# Nanobody mutations against a ParB N-terminal domain-containing protein

The target, a ParB N-terminal domain-containing protein from uncultured Roseobacter sp.: MQVDFMPLKEKFTIADVRIPLKRKKTLDPAKVEDIAYDILENGQTTPIRLRTEKGGGYILVEGYHRLEALRAIGENEVKGYLVHAQLH

The starting nanobody, numbered sequentially like the target: QVQLVESGGGLVQPGGSLRLSCAASGITISTYYVGWYRQAPGKQRELVARSLLRGPLRYADSVKGRFTISRDNDKSTVYLQMNSLKPEDTAVYYCNIQAAGYSEDGVDESWGQGTQVTVSS

A model of the two together, with the target as the first chain:
Amino acid sequence: MQVDFMPLKEKFTIADVRIPLKRKKTLDPAKVEDIAYDILENGQTTPIRLRTEKGGGYILVEGYHRLEALRAIGENEVKGYLVHAQLH
Amino acid sequence: QVQLVESGGGLVQPGGSLRLSCAASGITISTYYVGWYRQAPGKQRELVARSLLRGPLRYADSVKGRFTISRDNDKSTVYLQMNSLKPEDTAVYYCNIQAAGYSEDGVDESWGQGTQVTVSS
């Protein structure tokens, strides 16, 4: 038998993805800029991970610097997986 | 209060040049990404130029080689030098700043009200 269920891979509107405050404080701007230049050259190669929130919208689970690099580039969408991840 | 005020727009003949300025008040732009967007009637707003903290990142294909984004952090001012202007560059141009991470001031993003650029023979 083949692969069981996998999270859906989709495009998401960046503005709809909430970043927890404690995660925001960990951002390294130099890393974001390195990733931004890499994305412009090679495209987004690793989707972020996010989950739904009650009442709509999404919250980031993994891939903060990749998400911020796309925001820095001025993109409106990001590739991601919807997952059932537990918040810490 | 954060305000972005664009200036330098106007009417110019094809082949001409304009320099747009965007003065930011109530904020220090040194930790902000800066950009210029434009919107022509009946069209969606599009990115023209984007600069990260270390310098220019990208330009729209239609303006590469003709437009240059720059900034002066000491004056909290963003610039767009527009050379070899074409009729298709006609639009309202908007200045944008975006926090390069967590902003303790609470200002994540701000937009100017726009300045009209018209390129007509």

All structures and changes in binding described here are computed predictions, not measurements.

## R50E+L57V+Y102F

Q: In the binder's CDR2, R50 hydrogen-bonds to the backbone of target A72, and L57 rests on target Y37, L40 and I73. In CDR3, Y102 lies against target L21, K24 and K25. Is R50E+L57V+Y102F a gain or a loss for binding?

A: A large predicted loss, with no reliable docking arrangement. Reversing the charge at 50 may hurt, but no single mutation can be blamed.

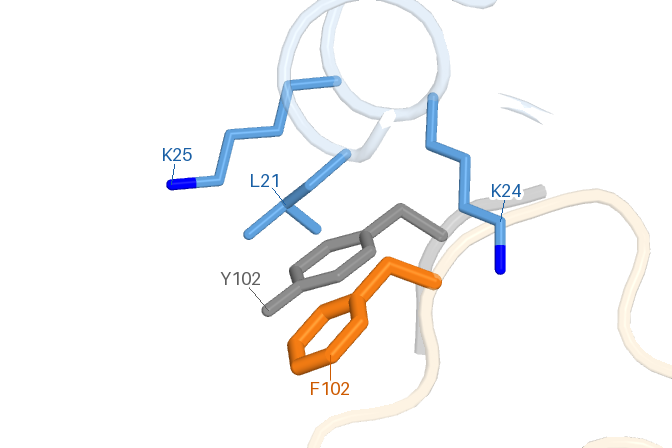
Y102F laid onto the parent's pose near target L21, K24 and K25, with the old side chain gray, the new one orange and target residues blue. In every panel, a dashed line is a polar contact in that particular model; the text follows the consensus of the predictions, so the two can differ.

## R58I

Q: CDR2's R58 touches target L40 and I73 and forms a salt bridge with E75. Is complex formation favoured or disfavoured by R58I?

A: Disfavoured, in the model. Isoleucine keeps only I73, and binder P56 loses its backbone hydrogen bond to target Y37. The branched side chain probably fits this spot poorly and shifts the loop.

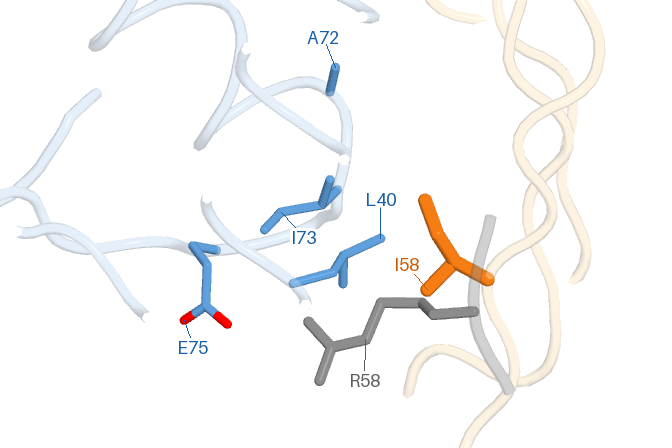
R58I with target L40, A72, I73 and E75.

## Y33D+R50W+Y102V

Q: Binder Y33, in CDR1, and R50 both meet target A72, while binder Y102 covers target L21, K24 and K25. Does Y33D+R50W+Y102V push affinity up or down?

A: Far down, by prediction, and the binder finds no convincing placement. Removing two aromatic rings while adding a bulky one elsewhere may spoil the fit, though the effects cannot be separated.

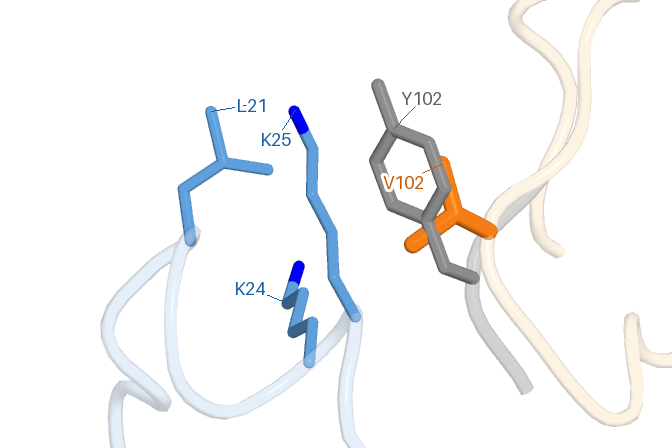
Y102V laid onto the parent's pose, with target L21, K24 and K25.

## L57P

Q: Binder L57 sits on the hydrophobic patch of target Y37, L40 and I73. Would you call L57P a gain or a loss?

A: A loss, as computed. Proline makes no lasting contact, and binder R54 loses its salt bridge to target E33. A second proline directly after P56 likely constrains CDR2, and it removes a backbone NH.

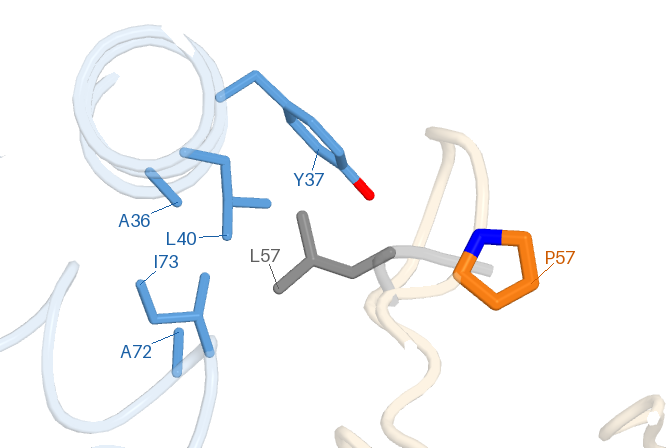
L57P with target A36, Y37, L40, A72 and I73.

## L52T

Q: CDR2's L52 nestles against target E33 and A72. Does L52T favour or disfavour the complex?

A: It is predicted to disfavour it. Threonine gains a hydrogen bond to target E33 but no longer reaches A72. Filling the space between these helical residues apparently matters more than adding a polar bond.

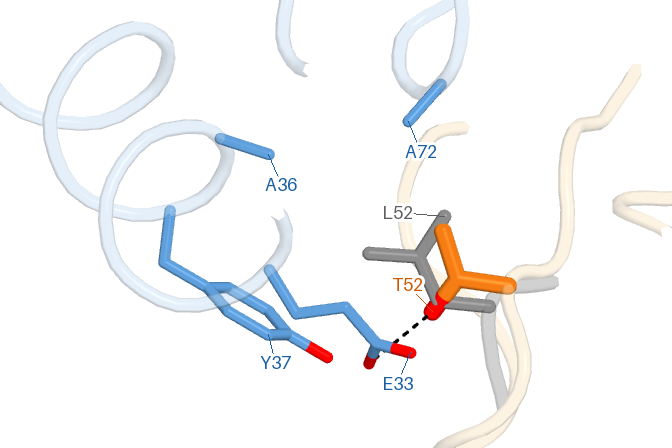
L52T with target E33, A36, Y37 and A72.

## D108Y

Q: CDR3's D108 has no persistent contact with the target. In your opinion, does D108Y move affinity up or down?

A: Neither direction, the prediction suggests. Tyrosine only grazes target K24, presumably burying too little surface to matter.

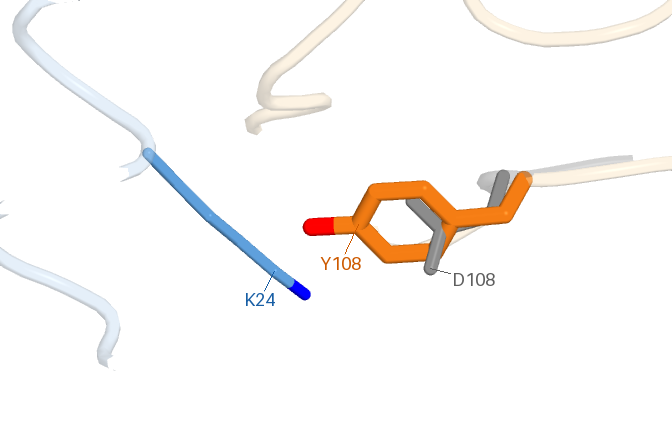
D108Y with target K24.

## Q98L

Q: CDR3's Q98 leans on target R71 and hydrogen-bonds to its backbone. Is Q98L a gain or a loss?

A: A predicted gain, and this mutant becomes the parent. Leucine gives up the hydrogen bond but stays against target R71, which now forms a salt bridge with binder D108. Arginine's stem is nonpolar, so leucine plausibly suits it while leaving the charged tip available.

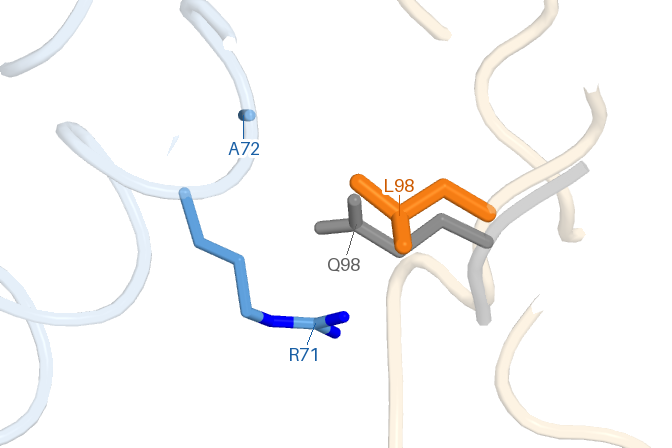
Q98L with target R71 and A72.

## G55M

Q: G55, just before P56 in CDR2, only brushes target Y37. Is complex formation favoured or disfavoured by G55M?

A: Strongly disfavoured in the calculation, which yields no dependable complex. No contacts explain this. Perhaps the loop, with proline next door, needs glycine's backbone freedom.

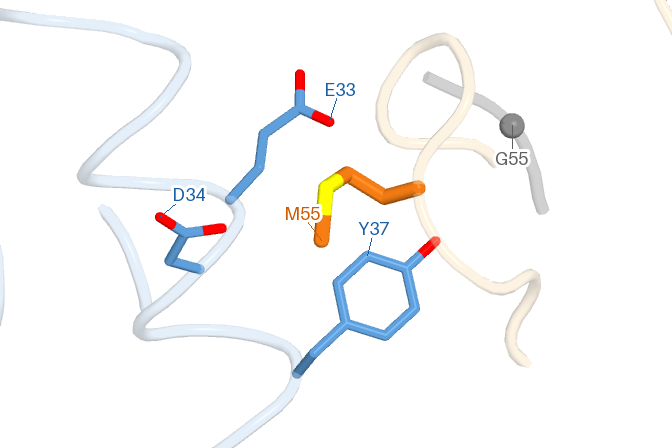
G55M laid onto the parent's pose, with target E33, D34 and Y37.

## L52F

Q: Binder L52 lies against target E33 and A72. Which way does L52F push affinity?

A: Up, by prediction, so L52F joins Q98L in the parent. The ring keeps both partners and adds target A36, probably filling the space over the small alanines more completely. Binder Y33 moves from target A72 to V32 and the backbone of P29, and framework L47 meets target I73.

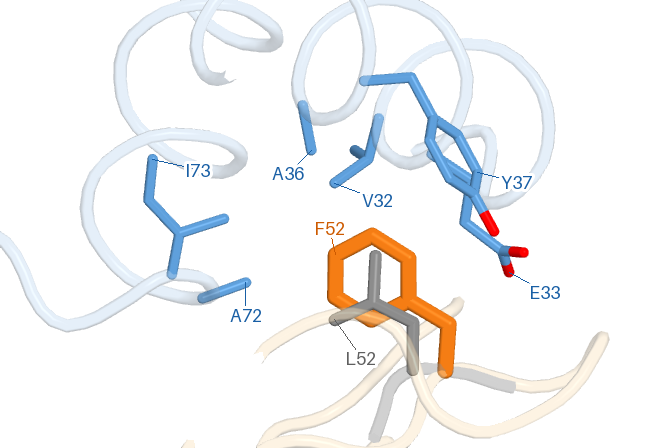
L52F with target V32, E33, A36, Y37, A72 and I73.

## L98A

Q: In this parent, binder L98 touches target R71 and A72. Is L98A a gain or a loss, in your view?

A: A large predicted loss, leaving no trustworthy binding arrangement. A methyl group is probably too short to span the gap that leucine fills.

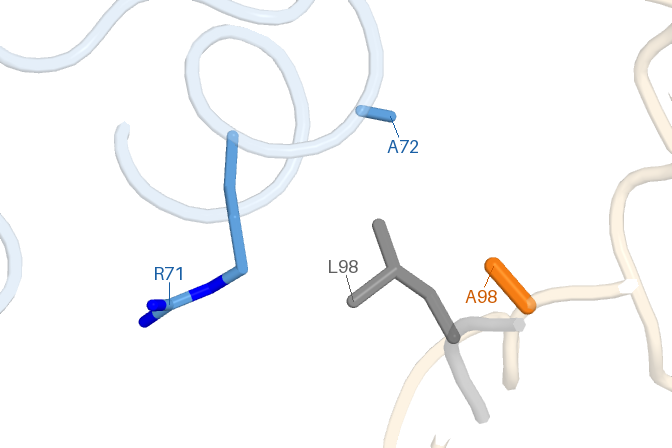
L98A with target R71 and A72.

## A100W

Q: CDR3's A100 rests on target P29. Does A100W favour or disfavour the complex?

A: The model strongly disfavours it. Tryptophan reaches target L27, V32 and E68, even hydrogen-bonding to E68, but binder Y102 comes away from target L21, K24 and K25. The bulky ring seems to gain its contacts by displacing a more valuable anchor.

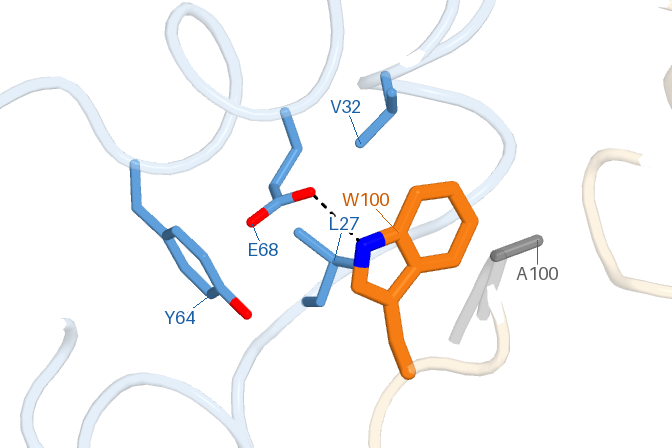
A100W with target L27, V32, Y64 and E68, the old binder laid onto the new pose.

## L57F+L98S+A99Y

Q: Binder L57 contacts target Y37 and L40, binder L98 contacts target R71 and A72, and CDR3's A99 skims target L27. Does L57F+L98S+A99Y send affinity up or down?

A: Sharply down, as computed. F57 adds target I73, but neither S98 nor Y99 holds on to the target. Shortening 98 is a plausible culprit given L98A, though this mutant does not isolate it.

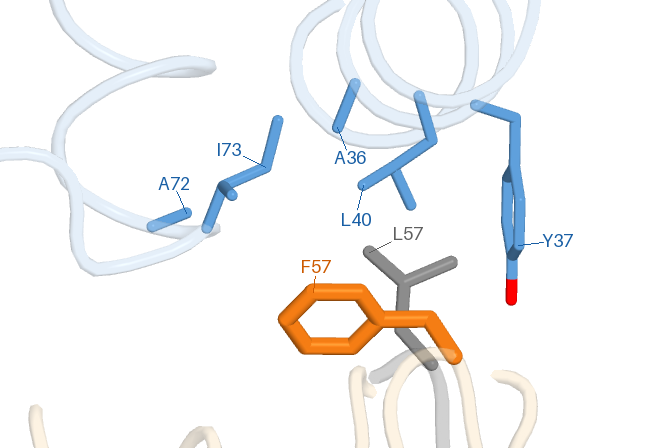
L57F with target A36, Y37, L40, A72 and I73.

## Y102H

Q: Binder Y102 spreads across target L21, K24 and K25. Would Y102H be a gain or a loss?

A: A large loss is predicted. Histidine retains only target K25. Its smaller, more polar ring likely cannot cover the leucine and the lysine stems together.

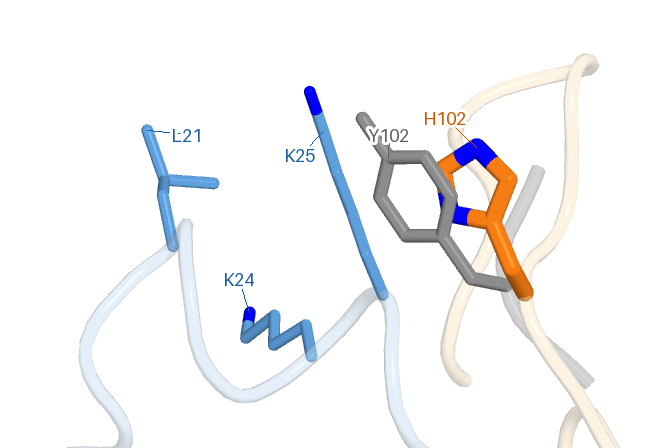
Y102H with target L21, K24 and K25.

## Y33L

Q: Binder Y33 now lies against target P29, V32 and E33, hydrogen-bonding to E33 and the P29 backbone. Is complex formation favoured or disfavoured by Y33L?

A: Heavily disfavoured, in the model. Leucine touches only target A72. It lacks both the reach of the ring and the hydroxyl, and either may matter.

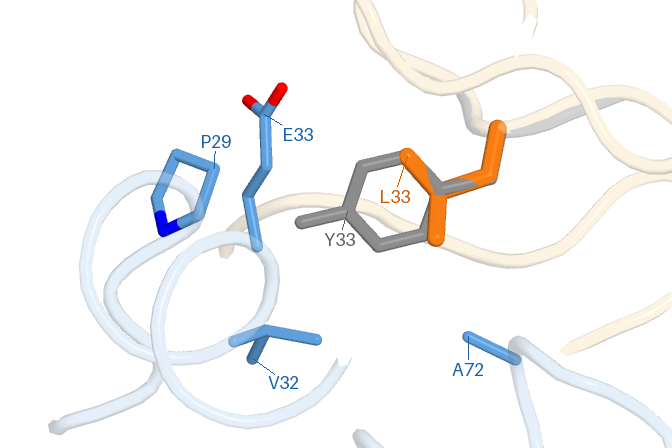
Y33L with target P29, V32, E33 and A72.

## G55R+P56G+R58H

Q: In CDR2, G55 has no stable contact and P56 just grazes target Y37. Binder R58 touches target L40 and I73, hydrogen-bonds to the I73 backbone and pairs with E75. Does G55R+P56G+R58H push affinity up or down?

A: Up, by prediction, and all three mutations enter the parent. R55 lies along target E33 and Y37, bonds to both through backbone hydrogen bonds and forms a salt bridge with D34. G56 still grazes target Y37, H58 keeps only L40, and binder L57 stops packing against target Y37 and L40. Glycine at 56 may let the loop refit around a side chain at 55, but the credit belongs to the set.

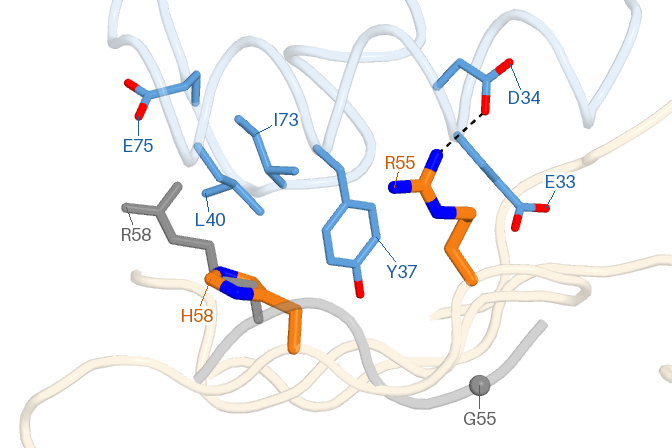
R58H and G55R with target E33, D34, Y37, L40, I73 and E75.

## R55M

Q: Binder R55 runs along target E33 and Y37 and pairs with D34. Is R55M a gain or a loss?

A: Computationally a wash, so R55 stays. Methionine loses the salt bridge and the backbone bond to target Y37, but packs against E33, A36 and Y37. The charge thus appears replaceable. The contrast with G55M suggests that tolerance here depends on the surrounding loop.

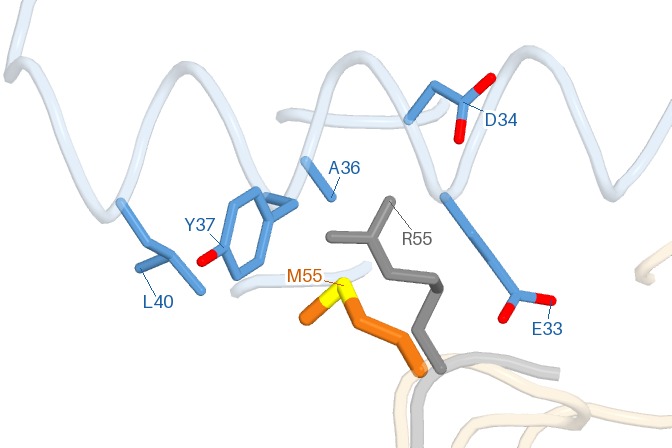
R55M with target E33, D34, A36, Y37 and L40.

## R50I

Q: Binder R50 rests on target A72 and hydrogen-bonds to its backbone. Does R50I favour or disfavour the complex?

A: It is predicted to disfavour it strongly. Isoleucine hardly reaches target A72, binder F52 loses that residue too, and binder L47 leaves target I73 and G74. The binder's own Y37 bonds to the A72 backbone instead, evidently without compensating. Arginine's long reach to this helix end probably helps position its neighbours.

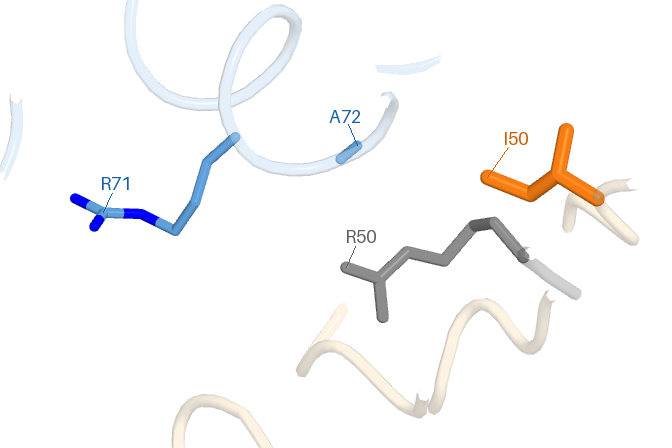
R50I with target R71 and A72.

## The best design and what the target wants

The best design carries L52F+G55R+P56G+R58H+Q98L. It is predicted to bind far better than the start, with a confidently modelled interface.

Its sequence: QVQLVESGGGLVQPGGSLRLSCAASGITISTYYVGWYRQAPGKQRELVARSFLRRGLHYADSVKGRFTISRDNDKSTVYLQMNSLKPEDTAVYYCNILAAGYSEDGVDESWGQGTQVTVSS

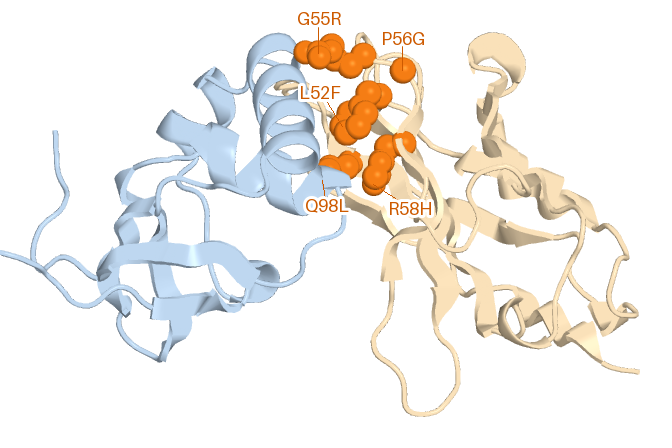
The whole final complex, with the target pale blue, the binder pale orange and side chains that differ from the start as orange spheres.

The predictions favour broad, close packing on the target's helices. Binder position 52 does best with phenylalanine against target E33, A36, Y37 and A72, and position 98 with leucine against target R71 and A72. They also favour keeping three original binder residues: Y33 for target P29, V32 and E33; R50 for the target A72 backbone; and Y102 for target L21, K24 and K25.

Along target E33 and Y37, the models favour backbone hydrogen bonds from CDR2 and a long side chain at binder 55, either arginine or methionine, in the loop that also carries G56 and H58.

They argue against shrinking binder 33, 50, 52, 98 or 102, and against proline at 57, isoleucine at 58, tryptophan at 100, or methionine at 55 in the original loop. A new contact is a poor bargain in these predictions when it costs an established anchor.